The target was the DCD domain-containing protein from Candidatus Bathyarchaeota archaeon.

Target sequence: MSDSIELKRGFLFACTNKTEKECFERLLFGAERTYGPVVIRIRKGDLLFLNNLSTDVLIGIFQATSNGKYNIKPDAWNGKYPYQVNVEVLGKTMVLENARKILKKIGMGRYTILSGKKLIKLLDYFMPNNLIFNITQNLNELEPFHTILAEREKYRKNKYVEPIYEVPPIEATTFWDFP

Starting minibinder sequence: SKLKDADKIGVDAFDKDGNVLGSVVITAKEIREGKAPEHAEKNFKDPRVQLAVIILLLIILNQ

The predicted pose of the binder on its target:
Amino acid sequence: MSDSIELKRGFLFACTNKTEKECFERLLFGAERTYGPVVIRIRKGDLLFLNNLSTDVLIGIFQATSNGKYNIKPDAWNGKYPYQVNVEVLGKTMVLENARKILKKIGMGRYTILSGKKLIKLLDYFMPNNLIFNITQNLNELEPFHTILAEREKYRKNKYVEPIYEVPPIEATTFWDFP
Amino acid sequence: SKLKDADKIGVDAFDKDGNVLGSVVITAKEIREGKAPEHAEKNFKDPRVQLAVIILLLIILNQ
């Protein structure tokens, strides 16, 4: 698996109240030189998450629309965070409170690569409650719907927090109200 | 253990009372290409359900 590049991976970026607006205005995440080696490993299609350290929230879910690289937008953040990736929101933006607690529970640090079990745990925190799903795989690996529903019911009760923010249109002058 | 690009995933969504909220069929390739939001918007009316389906598909893909 270390040589595989076809797997979806998750990456967690950080921001503050001072830097968050440009993330959404430019659809761009960025990091300083120390995290360059991690950022340049990001591939188009990888999942991205954003931790606002000022408000202790996790924002997701995003998807990379470029590979990670140096200076996509050289003037972003006055050149302070030149290791960058273009992003888009997958569906609608969701905000989870208590980011530090969540990240500790899944054993995750900022500017880290997520895969496998840790990525699934993080995705599950974003899952809305009070819904039931039937899942069918149409090939030789069928899974019965009732089995997946039963497992899902066990995990749903305490993981979803309703979004605090709505994401305005890109041309809007305001993206966020802070809690 | 990994889904192949041509594998199809079907999802039916219900509320807690058993009412049908919508259904989708999508390939693993389409999920990897970021097309899950497009399919969710087309097949489910409630934005909360749409988001839940997107997340579920991502979980399934990453198992």
């Amino acid at each position: 698996m270390s040589d595989s590049i076809e797997l979806k991976r998750g990456f967690l970026f950080a921001c503050t109240n001072k830097t968050e607006k440009e993330c959404f205005e430019r659809l761009l995440f960025g990091a300083e030189r120390t995290y360059g080696p991690v950022v340049i490993r990001i591939r188009k299609g990888d999942l991205l998450f954003l931790n606002n350290l000022s408000t202790d929230v996790l924002i997701g879910i995003f998807q990379a629309t470029s590979n990670g690289k140096y200076n996509i937008k050289p003037d972003a953040w006055n050149g302070k965070y030149p290791y960058q990736v273009n992003v888009e929101v997958l569906g609608k933006t969701m905000v989870l409170e208590n980011a530090r607690k969540i990240l500790k529970k899944i054993g995750m640090g900022r500017y880290t690569i997520l895969s496998g079990k840790k990525l699934i745990k993080l995705l599950d925190y974003f899952m809305p409650n009070n819904l039931i799903f039937n899942i069918t795989q149409n090939l030789n690996e069928l899974e019965p719907f009732h089995t997946i529903l039963a497992e899902r019911e066990k995990y749903r009760k305490n993981k979803y927090v309703e979004p605090i923010y709505e994401v305005p249109p890109i041309e809007a002058t305001t993206f966020w109200d802070f809690p | 253990s990994k889904l192949k690009d041509a594998d199809k995933i079907g999802v039916d969504a219900f509320d807690k009372d058993g009412n049908v909220l919508g259904s989708v069929v999508i390939t693993a390739k389409e999920i990897r290409e970021g097309k899950a939001p497009e399919h969710a918007e087309k097949n489910f009316k409630d934005p909360r359900v749409q988001l839940a389906v997107i997340i579920l598909l991502l979980i399934i893909l990453n198992q």

All structures and binding outcomes described here were predicted by computation rather than measured.

## Variant 1: V11->L

The binder substitution V11->L weakened predicted binding. In the starting design, V11 sat on the first strand and rested against target F133; with leucine there, the binder could not be placed reliably on the target. Leucine is longer and lacks the beta branching that suits valine to a strand, so either crowding or a less stable strand may have been responsible. The starting design remained the baseline.

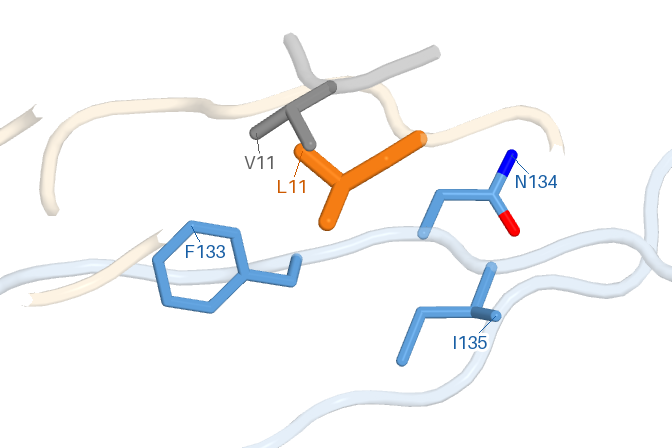
V11->L beside target F133, N134 and I135, with the old side chain in gray, the new one in orange and target residues in blue. Throughout, dashed lines are the polar contacts of just the one model drawn; the text counts only contacts that most of the models share.

## Variant 2: A6->D and R48->Y

Together, A6->D and R48->Y were predicted to be neutral. Binder A6, in a loop, had no consistent contact, and aspartate only grazed target N138. On the binder's third helix, R48 had lain against target P128 and hydrogen-bonded to the backbone of target N129. Tyrosine gave up that bond but kept the P128 contact and added target M94.

Elsewhere, binder D7 gained a hydrogen bond to target N138, while binder P37 and L58 lost some packing. Gains and losses may have balanced, and neither substitution was kept.

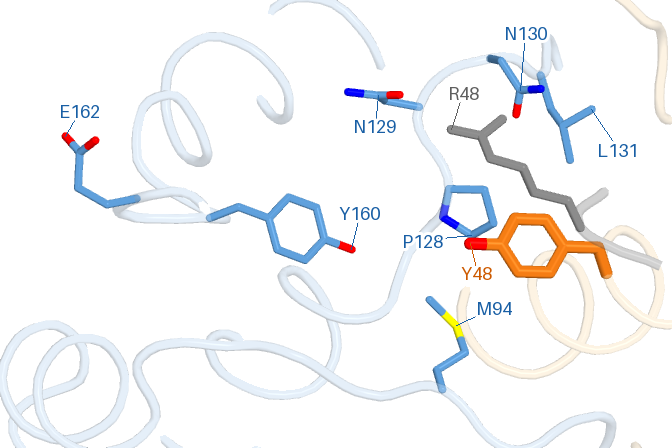
R48->Y with target M94, P128, N129 and nearby residues.

## Variant 3: L3->G and V11->T

Predicted binding was much weaker with L3->G and V11->T. Binder L3, in a loop, had only brushed target Q137, whereas V11 had met the ring of target F133. No dependable bound arrangement emerged for the variant.

Threonine keeps valine's shape but replaces a methyl with a hydroxyl, which is costly to bury against an aromatic ring. Glycine could also have loosened the loop, so the loss could not be assigned to either substitution alone. Both were dropped.

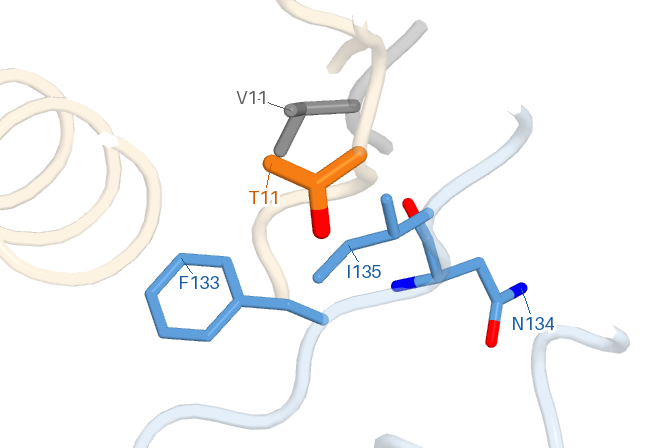
V11->T, with the variant overlaid on the earlier pose, beside target F133, N134 and I135.

## Variant 4: A52->L

A52->L, on the binder's third helix, was predicted to be highly deleterious. The alanine methyl had fitted against target P128 and F133, and the leucine variant had no well-defined position on the target. The likely explanation was a lack of room: even on a hydrophobic surface, an oversized side chain can hold a whole helix away from its partners. The baseline kept alanine.

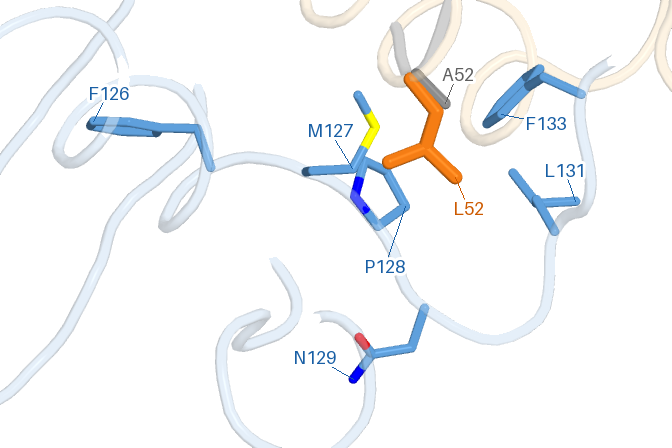
A52->L, superimposed on the earlier pose, among target residues including M127, P128 and F133.

## Variant 5: L58->K

Further along the same helix, L58->K made predicted binding far weaker. Leucine had occupied a hydrophobic patch formed by target L47, I61, L90 and L123. With lysine, the complex could not be modelled with confidence. None of those target side chains can compensate for a buried positive charge, which probably explained the loss. The substitution was discarded.

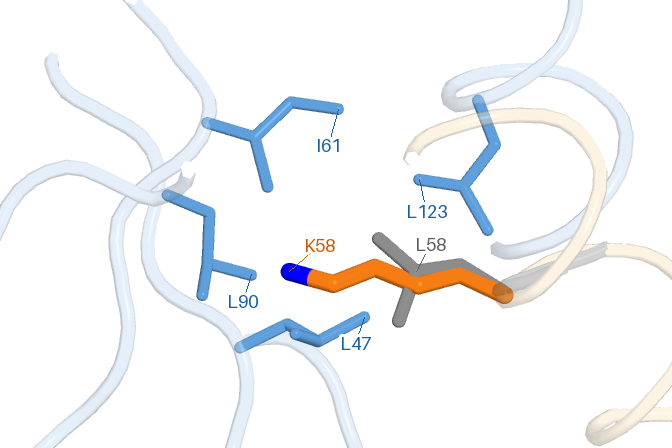
L58->K, overlaid on the earlier pose, with target L47, I61, L90 and L123.

## Variant 6: V20->Y and P37->Q

The pair V20->Y and P37->Q was predicted to be beneficial. At binder loop position 20, neither residue made a persistent target contact in this comparison. On the second helix, P37 had leaned on target L90 and G91. Glutamine retained the L90 contact and hydrogen-bonded to the backbone of target V89 and G91. Unlike proline, it can donate hydrogen bonds, which may suit this stretch of exposed backbone.

The binder also shifted, gaining backbone hydrogen bonds from its K16 to target N130 and from its R32 to target I5, while its L56 and L58 lost some packing. Glutamine offered the more visible explanation, but its effect was not separated from that of tyrosine. Both substitutions entered the baseline.

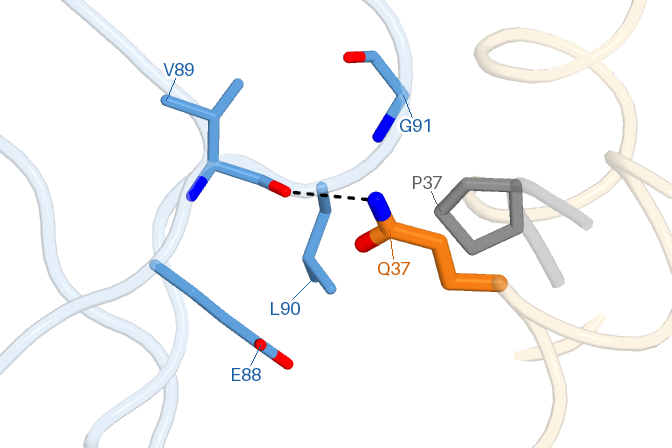
P37->Q alongside target E88, V89, L90 and G91.

## Variant 7: A52->M

With A52->M, predicted binding fell far below the new baseline. Binder A52 had still been nestled against target P128 and F133, and methionine left the binding arrangement unresolved. Methionine is unbranched and more adaptable than leucine, so the similar outcomes suggested that the problem was size more than shape. Alanine stayed.

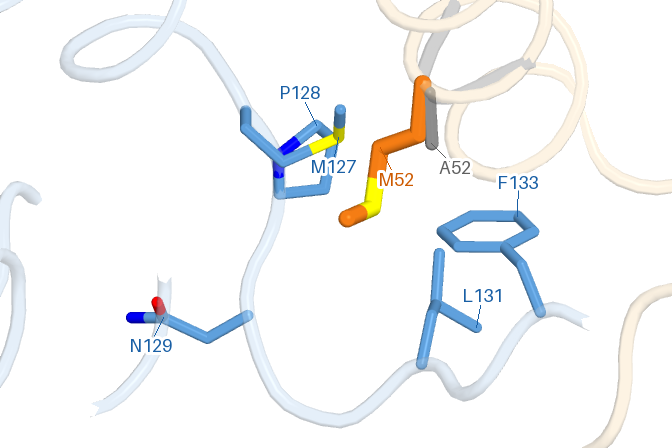
A52->M, placed on the earlier pose, near target M127, P128, L131 and F133.

## Variant 8: G10->A

G10->A, on the binder's first strand, strengthened predicted binding. Glycine and alanine both made a backbone hydrogen bond with target T136, and the methyl added no packing contact. Elsewhere, a backbone bond formed between binder P47 and target K92, and the one between binder R32 and target I5 disappeared.

The local contacts did not explain the gain. One possibility was that alanine, being less flexible than glycine, steadied the strand for pairing with the target. This variant became the baseline.

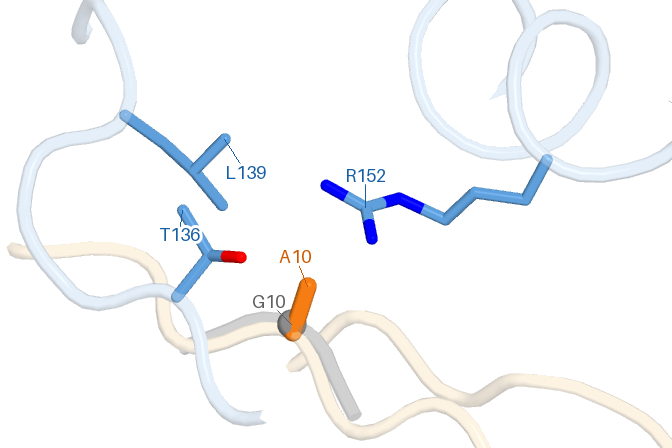
G10->A, with the old binder overlaid on the new pose, near target T136, L139 and R152.

## Variant 9: K8->Q and I55->M

Combining K8->Q with I55->M was predicted to be very harmful. In the baseline, binder K8 extended from the first strand along target L139 and F145 and hydrogen-bonded to the backbone of target E141 and E143. Binder I55, on the third helix, sat among target I61, L123, F126 and M127. The variant yielded no trustworthy pose.

Glutamine lacks lysine's reach and charge, and methionine is more flexible and differently shaped than isoleucine. Either change could have disrupted its site, and neither was carried forward.

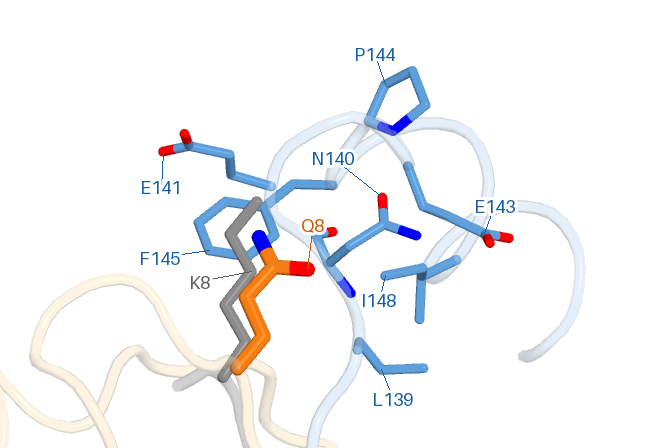
K8->Q in the binder, with target residues including L139, E141, E143 and F145.

## Variant 10: F14->I and R48->M

F14->I together with R48->M gave much weaker predicted binding. On the first strand, isoleucine preserved the backbone hydrogen bond to target I132 but lost the ring's packing against target I132, Y155 and Y160. At binder position 48, methionine exchanged the contacts with target P128 and N129 for target K92 and M94. Binder K8 and Y20 also lost contacts.

Since variant 2 had tolerated replacing R48, the missing aromatic ring was the likelier cause, although neither substitution was tested alone. The baseline was unchanged.

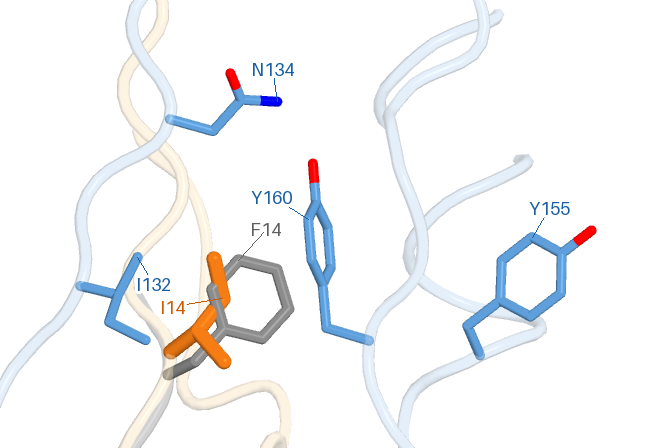
F14->I with target I132, N134, Y155 and Y160.

## Variant 11: D17->N

The binder loop substitution D17->N was predicted to be deleterious. Aspartate had made only glancing contact with target K159, and asparagine had no lasting target contact. Binder K8 lost its contacts with target E143 and F145, and binder F14 parted from target Y155, although binder N62 gained target L7. Removing the negative charge may have cost a weak attraction to the target lysine or altered the loop's shape. Aspartate was retained.

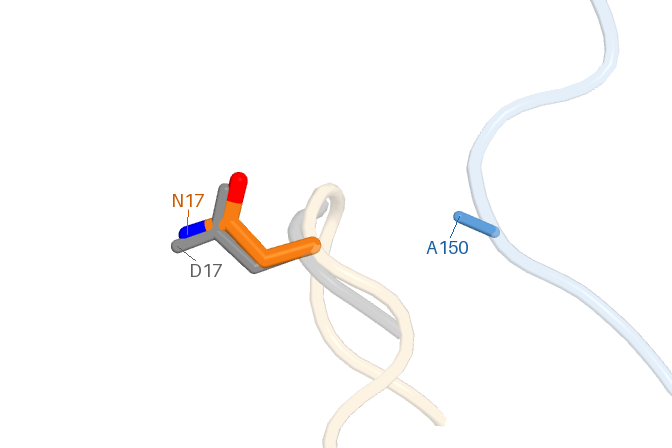
D17->N, with the old binder superimposed on the new pose and target A150 shown.

## Variant 12: S23->Q

Predicted binding weakened sharply with S23->Q, on the binder's second strand. Serine had sat against target R152, whereas glutamine found no stable partner. The binder moved, losing the hydrogen bond from its D12 side chain to target N134 and the contacts of its K8 with target E143 and F145. The longer side chain probably did not fit where serine had, and it was not kept.

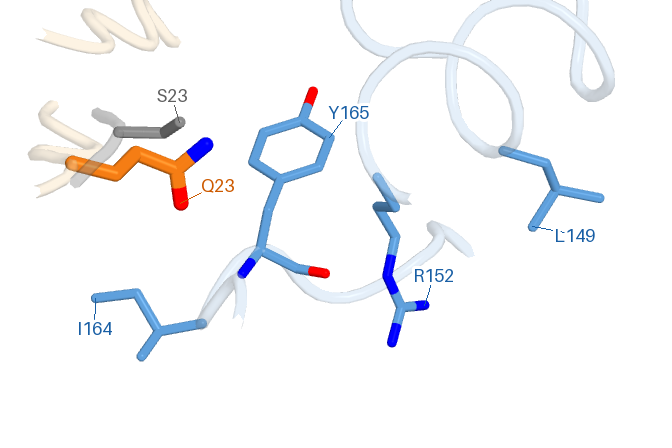
S23->Q near target L149, R152, I164 and Y165.

## Variant 13: A10->M

A10->M was predicted to be strongly harmful. Methionine kept the strand's backbone bond to target T136 and added contacts with target L139 and I148. However, binder V25 lost target I148, binder K8 lost its bond to target E143, and binder L51 lost target P128.

Methionine seemed to gain its contacts at the expense of other binder residues. Read alongside variant 8, this suggested that the position had room for a methyl but not a long chain. Alanine remained in the baseline.

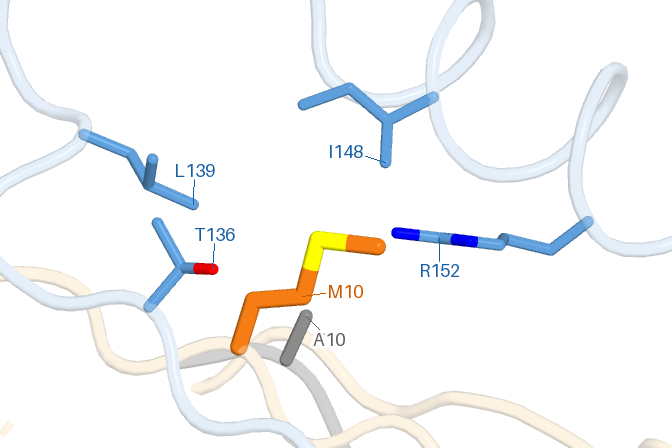
A10->M with target T136, L139, I148 and R152.

## Variant 14: A13->K

On the same strand, A13->K led to far weaker predicted binding. Alanine had touched target F133, and lysine reached both F133 and target L131. Despite some gains elsewhere, binder K16 lost its backbone bond and packing with target N130, and binder D12 lost packing with target N134. A long, charged side chain beside these hydrophobic residues may have disturbed the strand pairing. The substitution was rejected.

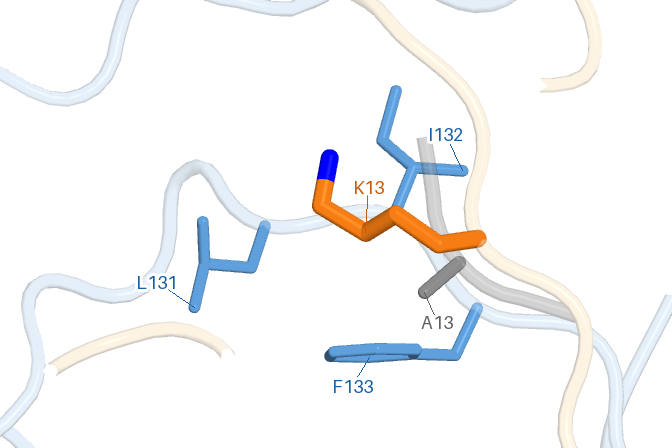
A13->K beside target L131, I132 and F133.

## Variant 15: R48->K

R48->K was predicted to be harmless, but brought no clear gain. Lysine stayed against target P128 without arginine's hydrogen bond to the backbone of target N129, and binder N62 picked up target L7. As in variant 2, the hydrogen bond appeared dispensable; both tolerated replacements kept the contact with the target proline. The baseline retained arginine.

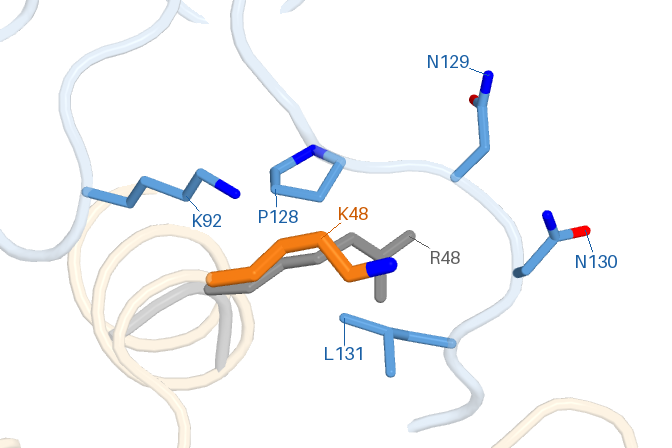
R48->K with target K92, P128, N129, N130 and L131.

## Variant 16: L56->V

L56->V, on the binder's third helix, was predicted to be helpful. Leucine had contacted target M127, F133 and I135, and valine kept the latter two. Binder L58 gained target L123 and the backbone of binder G34 hydrogen-bonded to target Q63, while binder I59 lost target I120. A smaller but still hydrophobic side chain may have allowed the helix to settle more favorably. The substitution was kept.

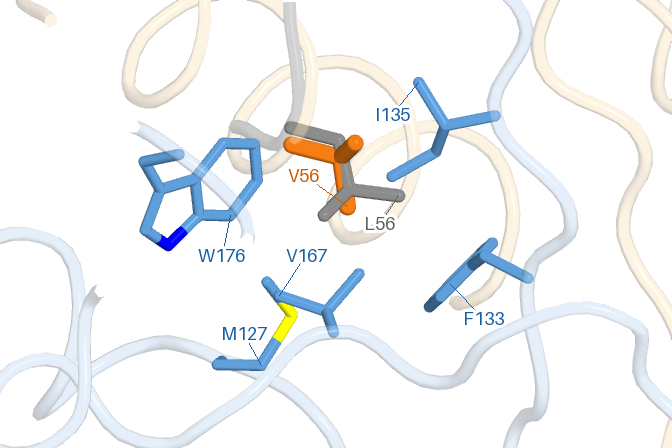
L56->V with target M127, F133, I135, V167 and W176.

## The final design and what the target favored

Variant 16 was the best design overall, carrying G10->A, V20->Y, P37->Q and L56->V. Its predicted binding was much stronger than that of the starting design, and its interface was modelled with confidence.

Final sequence: SKLKDADKIAVDAFDKDGNYLGSVVITAKEIREGKAQEHAEKNFKDPRVQLAVIIVLLIILNQ

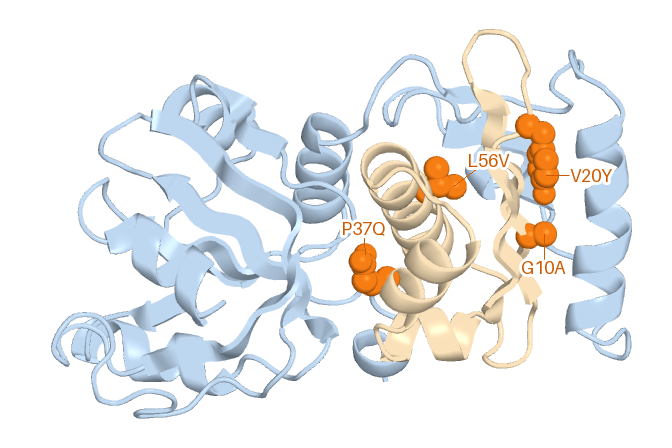
The final complex, with the target in pale blue, the binder in pale orange and the side chains changed from the start as orange spheres.

The predictions favored a binder whose first strand paired with the target backbone, joining binder positions 10, 12 and 14 to target T136, N134 and I132. The preferred side chains were alanine at 10 and 13, valine at 11 against target F133, and probably an aromatic ring at 14. In the final model, binder D12 formed a salt bridge with target R152, and binder K8 reached the backbone of target E141 and E143. Nearby, the predictions preferred aspartate to asparagine at binder position 17 and serine to glutamine at 23.

The third helix supplied the other main surface. Here the favored pattern was alanine at 52, valine at 56 and leucine at 58, with I55 filling a hydrophobic site and position 48 tolerating some variety. Binder Q37, bonded to the backbone of target G91, and binder Y20, which ended up against target Y155 and R156, were supported only as a pair.

The predictions argued against long side chains at binder positions 10, 13, 23 and 52, leucine at 11, and a positive charge at 58. Against this target, they generally favored compact side chains at close-fitting sites, even where a larger residue made more contacts of its own.